User: The target is an RNase H type-1 domain-containing protein from Facklamia.

Target sequence: MLTIYMDAAFDPKTGEAGLAYVIIDGQSRQYNKYYCSKLMDNHQAEFVCLRQVLRDLLLVKSSLNQVLAIKTDSKIVADSFDKGYVKSNNYQAYLSEILQLADQFDLIFVTWLPEKKNRQADGLAKQALHRQGLVEVLS

Starting minibinder: DPAFDFMLDDLEGRISPAQARLLRALAADPEQPEVRKMLFSLARQYVRKRERIIAETGGDPALQRRRLEALREKGTRAALLFIRAFLGDV

This is the structural model for those sequences.
Amino acid sequence: MLTIYMDAAFDPKTGEAGLAYVIIDGQSRQYNKYYCSKLMDNHQAEFVCLRQVLRDLLLVKSSLNQVLAIKTDSKIVADSFDKGYVKSNNYQAYLSEILQLADQFDLIFVTWLPEKKNRQADGLAKQALHRQGLVEVLS
Amino acid sequence: DPAFDFMLDDLEGRISPAQARLLRALAADPEQPEVRKMLFSLARQYVRKRERIIAETGGDPALQRRRLEALREKGTRAALLFIRAFLGDV
Repeated sequence: MLTIYMDAAFDPKTGEAGLAYVIIDGQSRQYNKYYCSKLMDNHQAEFVCLRQVLRDLLLVKSSLNQVLAIKTDSKIVADSFDKGYVKSNNYQAYLSEILQLADQFDLIFVTWLPEKKNRQADGLAKQALHRQGLVEVLS
Repeated sequence: DPAFDFMLDDLEGRISPAQARLLRALAADPEQPEVRKMLFSLARQYVRKRERIIAETGGDPALQRRRLEALREKGTRAALLFIRAFLGDV
């Protein structure tokens, strides 16, 4: 089983976002940080973060046949994934792509957790927003 | 949960009666509500994929049968993986 904690940090003044996730595989722990711009809100940043998690995991053949337990403090992302639907037209294209990516995995879950239980991913997302450390720029 | 009952029925003959009983036990376990929620999420994902296949292949019965067969195979793997992850090697 892979446990993935994800978070996004969004600056509404600039439209910039920091994205991060932590992958836990037994005692192994890995993380990635990303920066992107021209986003409309914090919800879009969370959807883009989930999309990036799935895009990266598709490059790891061993992840396709494991349980993926993705944890987010974004209720809209968790609920939308669980329902397969999001009311707002602003997020439907993101959710559609996420569901198509998710179909390539044997077993995947996206579940909600309180923000206070997501502190490492939150801290990494803030570092990514400020381009602190190794941060990949998404175009 | 209607999606869970449907999934088990649709996977009949691919999962054993013992495996179906294990999944029902997880669904009914009051001590593991988060595992129950995940199992129902799996079932909803299965039903949605099935509905999508039917909608996309309505004009091609041979393609529809092949895609539904592939879905059942994948659903069986997911169900067995779920049992292993949350009940151990049984």

Reply: All structures here are modelled, so every effect on binding is a prediction, not a measurement.

User: How do the binder edits K to R at positions 49 and 74 alter recognition of the target?

Reply: Predicted recognition is about the same, so the starting design remains the incumbent. R49 keeps the salt bridge to target D103, while R74 keeps a hydrogen bond to that residue's backbone and adds one to the backbone of target F105. Both edits preserve a long, positive side chain.

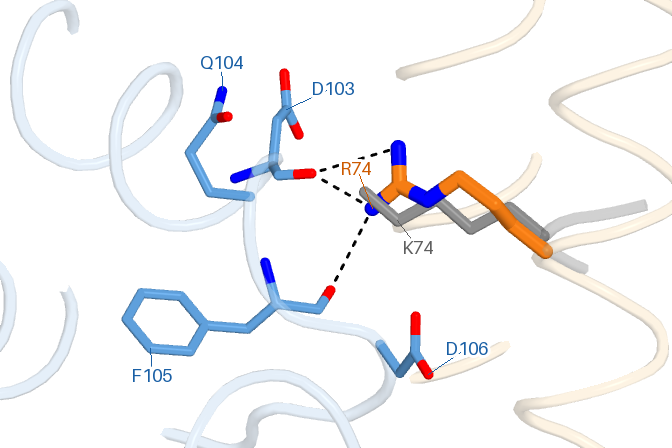
K to R at position 74, with the old side chain gray, the new one orange and target D103 to D106 blue. Only one of the repeated predictions is pictured each time, with dashes for its possible hydrogen bonds; a bond that most other predictions lack is treated as absent in the text.

User: Does the variant with R to Y at position 44 and K to S at position 74 bind more tightly?

Reply: No, modelled binding is essentially unchanged, and the incumbent stays. Y44 only grazes target D82, where arginine forms a salt bridge, and S74 loses the backbone hydrogen bond to target D103. Neither interaction seems indispensable.

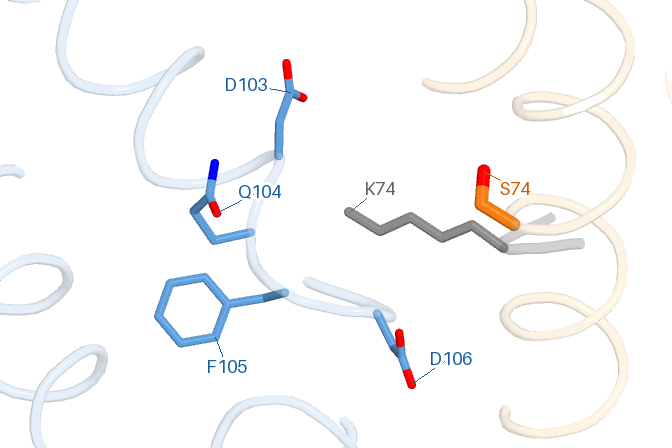
K to S at position 74, beside target D103 to D106.

User: Is M to L at position 38 worth pursuing?

Reply: Yes, it is predicted to bind better and becomes the incumbent. Both side chains rest against target F109; branched, less flexible leucine may fit the ring better. The gain comes despite binder K49 losing its salt bridge and binder L81 losing contact with target Q66 and V67.

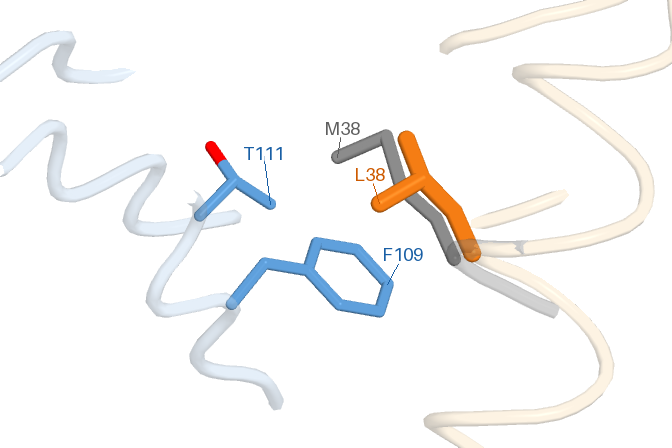
M to L at position 38, with target F109 and T111.

User: Would R to P at position 44 raise or lower binding?

Reply: Lower it sharply, the prediction says, so the incumbent stands. The salt bridge to target D82 goes, as does binder L42's packing against target F109. Since the tyrosine variant tolerates losing that bridge, the likelier cause is proline distorting helix 3.

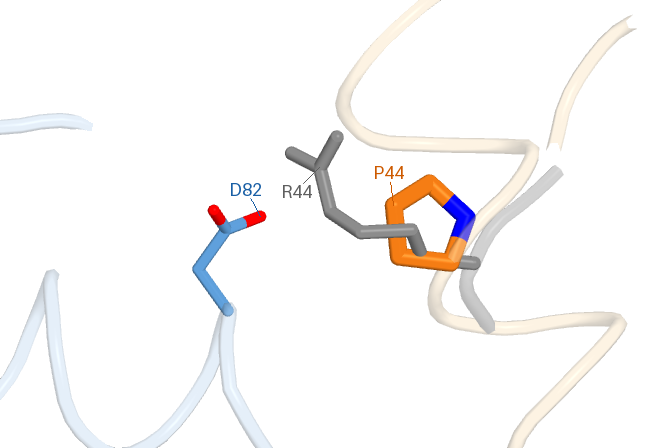
R to P at position 44, near target D82.

User: How do K to W at position 74 and L to A at position 81 alter recognition?

Reply: Predicted recognition worsens, and neither is kept. W74 hydrogen-bonds to the target backbone at D106 instead of D103 and F105. The incumbent's L81 lies against target D106, whereas A81 only brushes target V67. Lost nonpolar bulk may matter, but the edits are not separated.

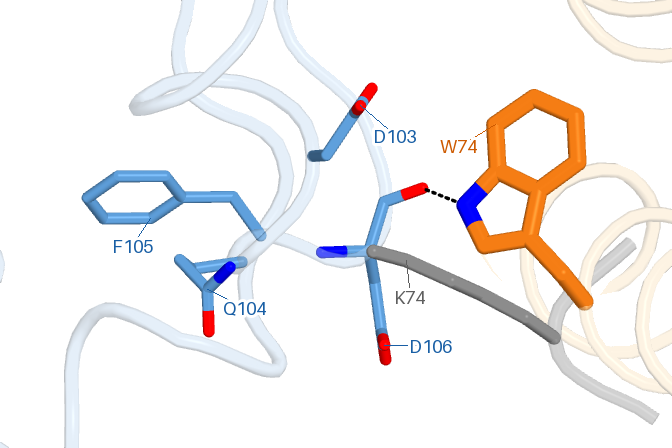
K to W at position 74, with target D103 to D106.

User: With R to D at position 44 and Q to I at position 45, is binding tighter?

Reply: No, computed binding is much weaker, so both are dropped. D44 loses the salt bridge to target D82 and may repel it. I45 has no polar side chain to hydrogen-bond to the backbone of target I108. Binder R52 also loses its bridge to target D103. Either edit could be responsible.

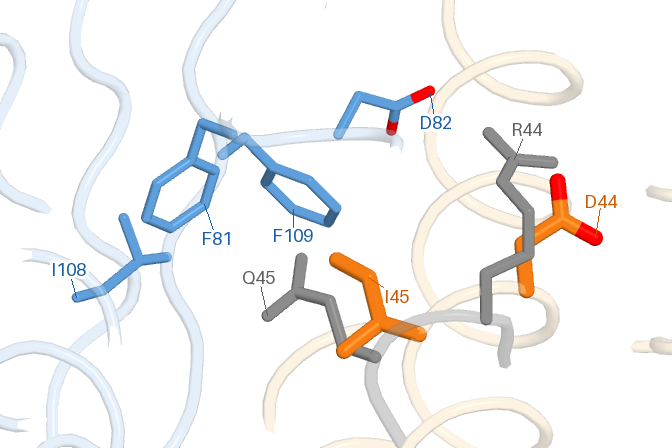
R to D at position 44 and Q to I at position 45, with target F81, D82, I108 and F109.

User: Is the variant with V to K at position 35 and K to S at position 49 worth pursuing?

Reply: Yes, it is expected to bind better and becomes the incumbent. Position 35 has no lasting target contact either way. S49 hydrogen-bonds to target D103, which lysine merely leans on, and binder F86 gains packing against target F109. Neither edit can take the credit alone.

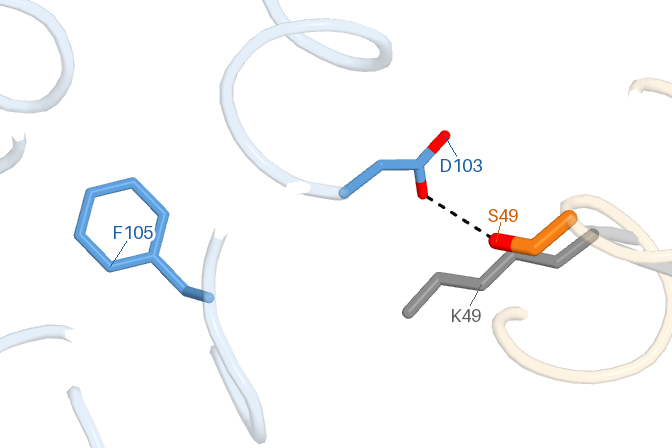
K to S at position 49, with target D103 and F105.

User: Would R to P at position 48 with F to Y at position 82 raise or lower binding?

Reply: They are predicted to lower it, so the incumbent holds. P48 gives up arginine's contact with target G84, and binder S49 loses its hydrogen bond. Y82 still meets target F109. Proline in helix 3 is a plausible cause, though the added hydroxyl could contribute.

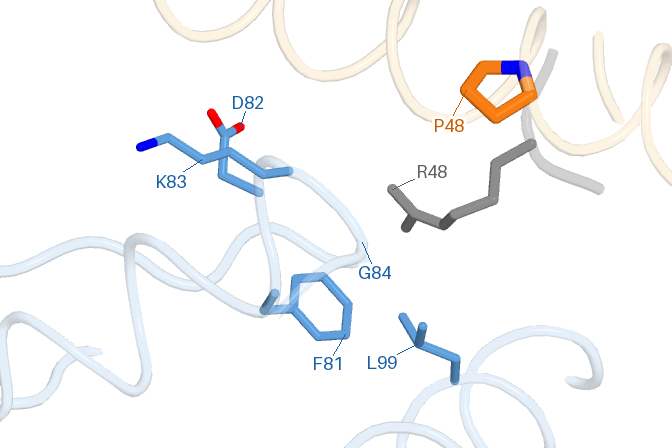
R to P at position 48, with target F81 to G84 and L99.

User: How does R to H at position 77 alter recognition?

Reply: Modelled recognition worsens greatly, so arginine stays. It lies against target D106 and forms a salt bridge with it, while the shorter, mostly neutral histidine makes no stable contact. Binder L81 also leaves target Q66. Either the lost contacts or a poorly accommodated ring could be at fault.

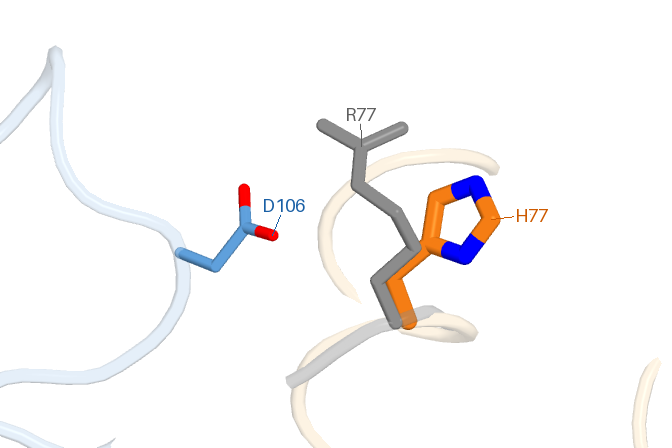
R to H at position 77, near target D106.

User: Do P to K at position 2 and R to E at position 52 tighten binding?

Reply: No, predicted binding is essentially unchanged, and neither is carried forward. Position 2 stays off the interface. E52 loses the salt bridge to target D103, but binder K74 forms one there, perhaps compensating.

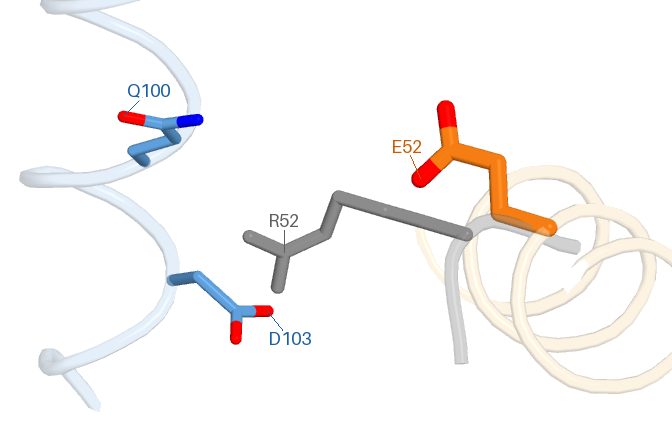
R to E at position 52, with target Q100 and D103.

User: Are L to A at position 22 and L to M at position 42 worth pursuing?

Reply: Yes, computed binding improves, making this variant the incumbent. Position 22 has no persistent target contact. L42 touches target L107 and F109, whereas M42 touches only the former, which binder F82 now reaches again. Binder S41 loses its hydrogen bond to target D82. These contacts do not clearly explain the gain.

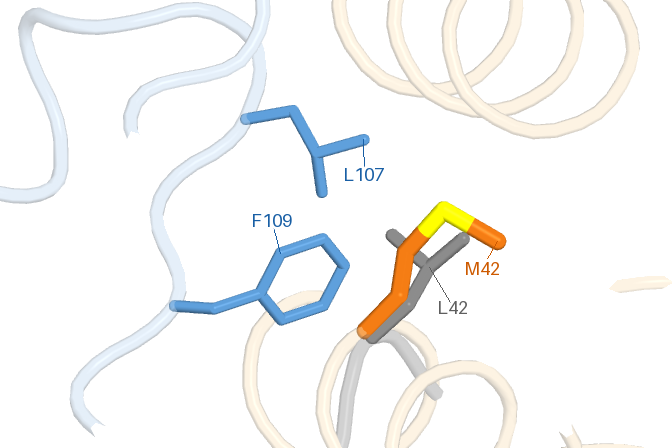
L to M at position 42, with target L107 and F109.

User: Would R to A at position 77 with A to G at position 78 raise or lower binding?

Reply: Neither; expected binding is about the same, and the incumbent stays. A77 loses the salt bridge to target D106, and G78 only skims target L107, where alanine packs. Losing that bridge therefore seems insufficient to explain the histidine result, unless glycine compensates here.

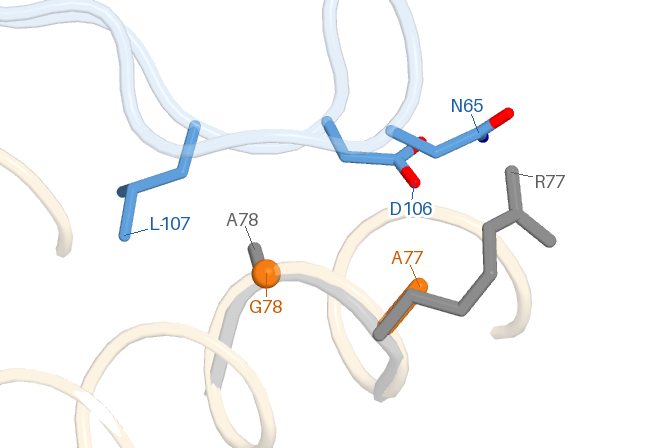
R to A at position 77 and A to G at position 78, with target N65, D106 and L107.

User: How do R to D at position 14 and S to N at position 49 alter recognition?

Reply: Predicted recognition is essentially unchanged, so neither is kept. Position 14 sits in a loop without a regular target partner. N49, small and polar like serine, preserves the hydrogen bond to target D103.

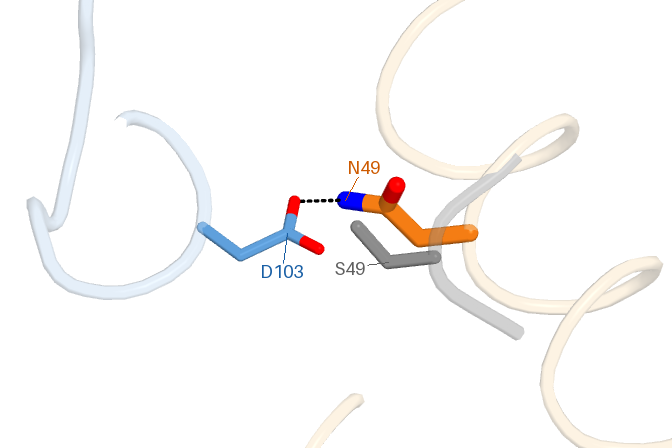
S to N at position 49, beside target D103.

User: Does the variant with L to V at position 38 and R to K at position 77 bind more tightly?

Reply: No, modelled binding is far weaker, and the incumbent stands. V38 still touches target F109, but valine is shorter and less suited to helices. K77 keeps the charge yet loses the salt bridge to target D106, and binder S49 loses its hydrogen bond. The damage cannot be assigned to one edit.

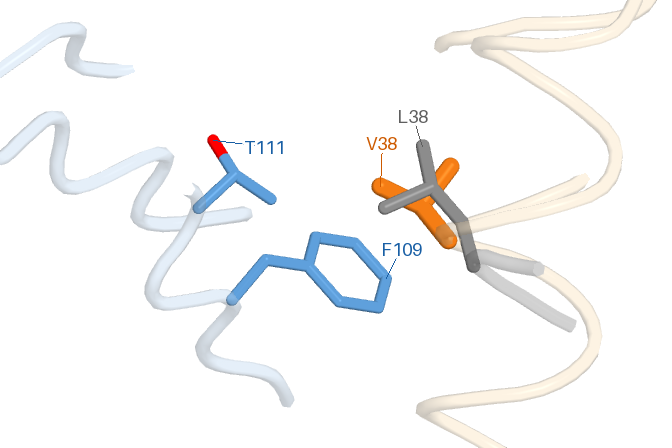
L to V at position 38, with target F109 and T111.

User: Are I to V at position 15 and S to K at position 49 worth pursuing?

Reply: Not for binding, which is predicted to stay level, so the incumbent remains. Loop position 15 is off the interface, and K49 trades the hydrogen bond to target D103 for packing. This cautions against crediting serine alone for the earlier gain.

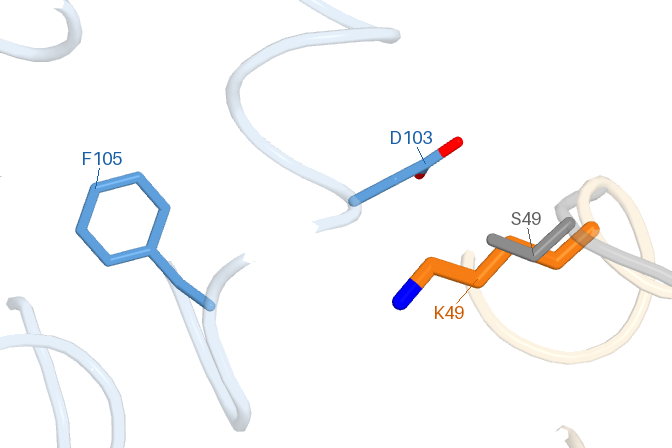
S to K at position 49, with target D103 and F105.

User: Would S to Y at position 49 raise or lower binding?

Reply: Neither, by the prediction, so serine stays. Tyrosine rests against target D103 instead of hydrogen-bonding to it, suggesting that this position has room for quite different side chains.

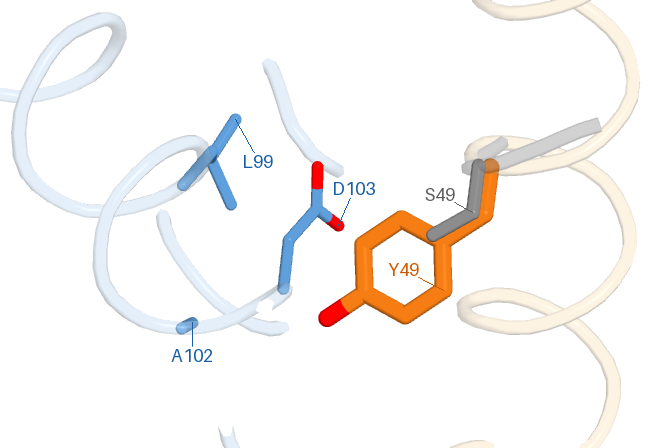
S to Y at position 49, with target L99, A102 and D103.

User: How do A to I at position 78 and L to H at position 81 alter recognition?

Reply: Computed recognition is much worse, and both are dropped. I78 reaches target D106 as well as L107, but H81 exchanges leucine's packing against target Q66 and L107 for glancing contacts. Binder F82 also loses target L107. Crowding by isoleucine or histidine's polarity could disturb this nonpolar patch.

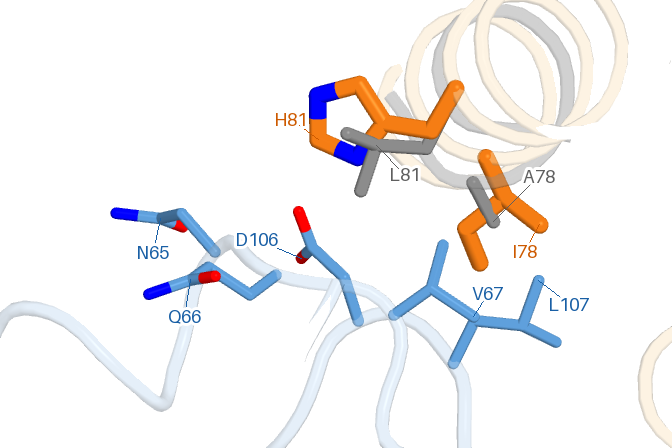
A to I at position 78 and L to H at position 81, with target N65 to V67, D106 and L107.

User: Does M to L at position 7 tighten binding?

Reply: No, predicted binding is essentially unchanged, and the incumbent stays. Neither side chain at this helix 1 position engages the target steadily, although binder M42 gains contact with target F109.

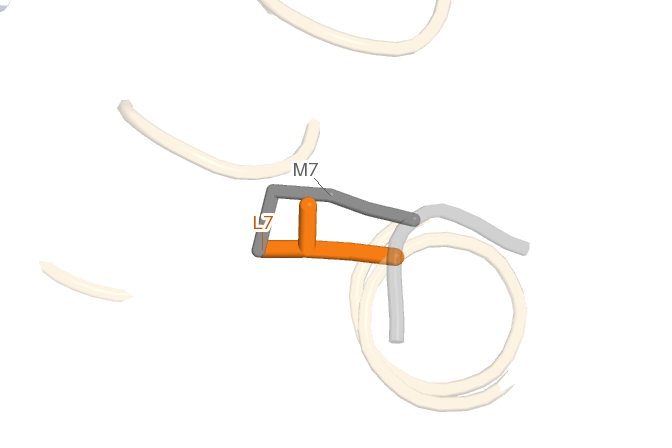
M to L at position 7, with no target residue near enough to draw.

User: Which design is best overall?

Reply: The incumbent, which is predicted to bind far better than the start, with a confidently modelled interface. It carries L to A at position 22, V to K at position 35, M to L at position 38, L to M at position 42 and K to S at position 49.

Final sequence: DPAFDFMLDDLEGRISPAQARALRALAADPEQPEKRKLLFSMARQYVRSRERIIAETGGDPALQRRRLEALREKGTRAALLFIRAFLGDV

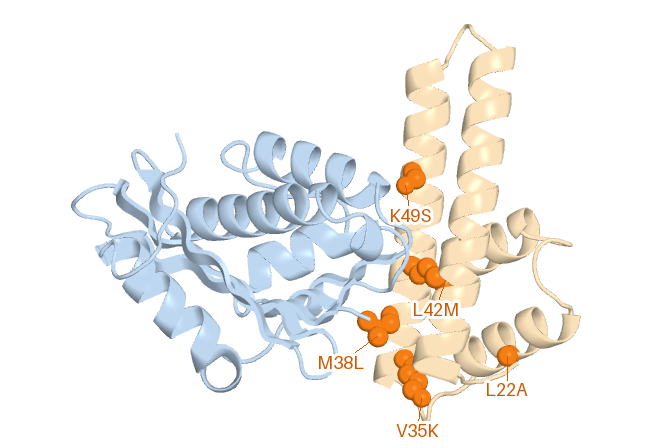
The final complex, with the target pale blue, the binder pale orange and side chains that differ from the start as orange spheres.

User: What does this target want from a binder?

Reply: The predictions favor nonpolar side chains on helices 3 and 4 covering the target's strand residues L107 and F109. Binder L38, M42, A78, L81, F82 and F86 provide that cover, and leucine at 38 is the only gain traced to a single edit.

Around this patch, the favored design offers polar partners. Binder Q45 hydrogen-bonds to the backbone of target I108, and binder R48 and K74 also bond to the target backbone. Binder R44, R52 and R77 pair with target D82, D103 and D106 respectively, though each bridge is lost in some variant without a clear predicted cost. Binder position 49 accepts small, long or aromatic side chains.

The predictions disfavor proline in helix 3 and histidine at 77. They also disfavor these binder pairs, whose members are not tested separately: D44 with I45, V38 with K77, W74 with A81, and I78 with H81.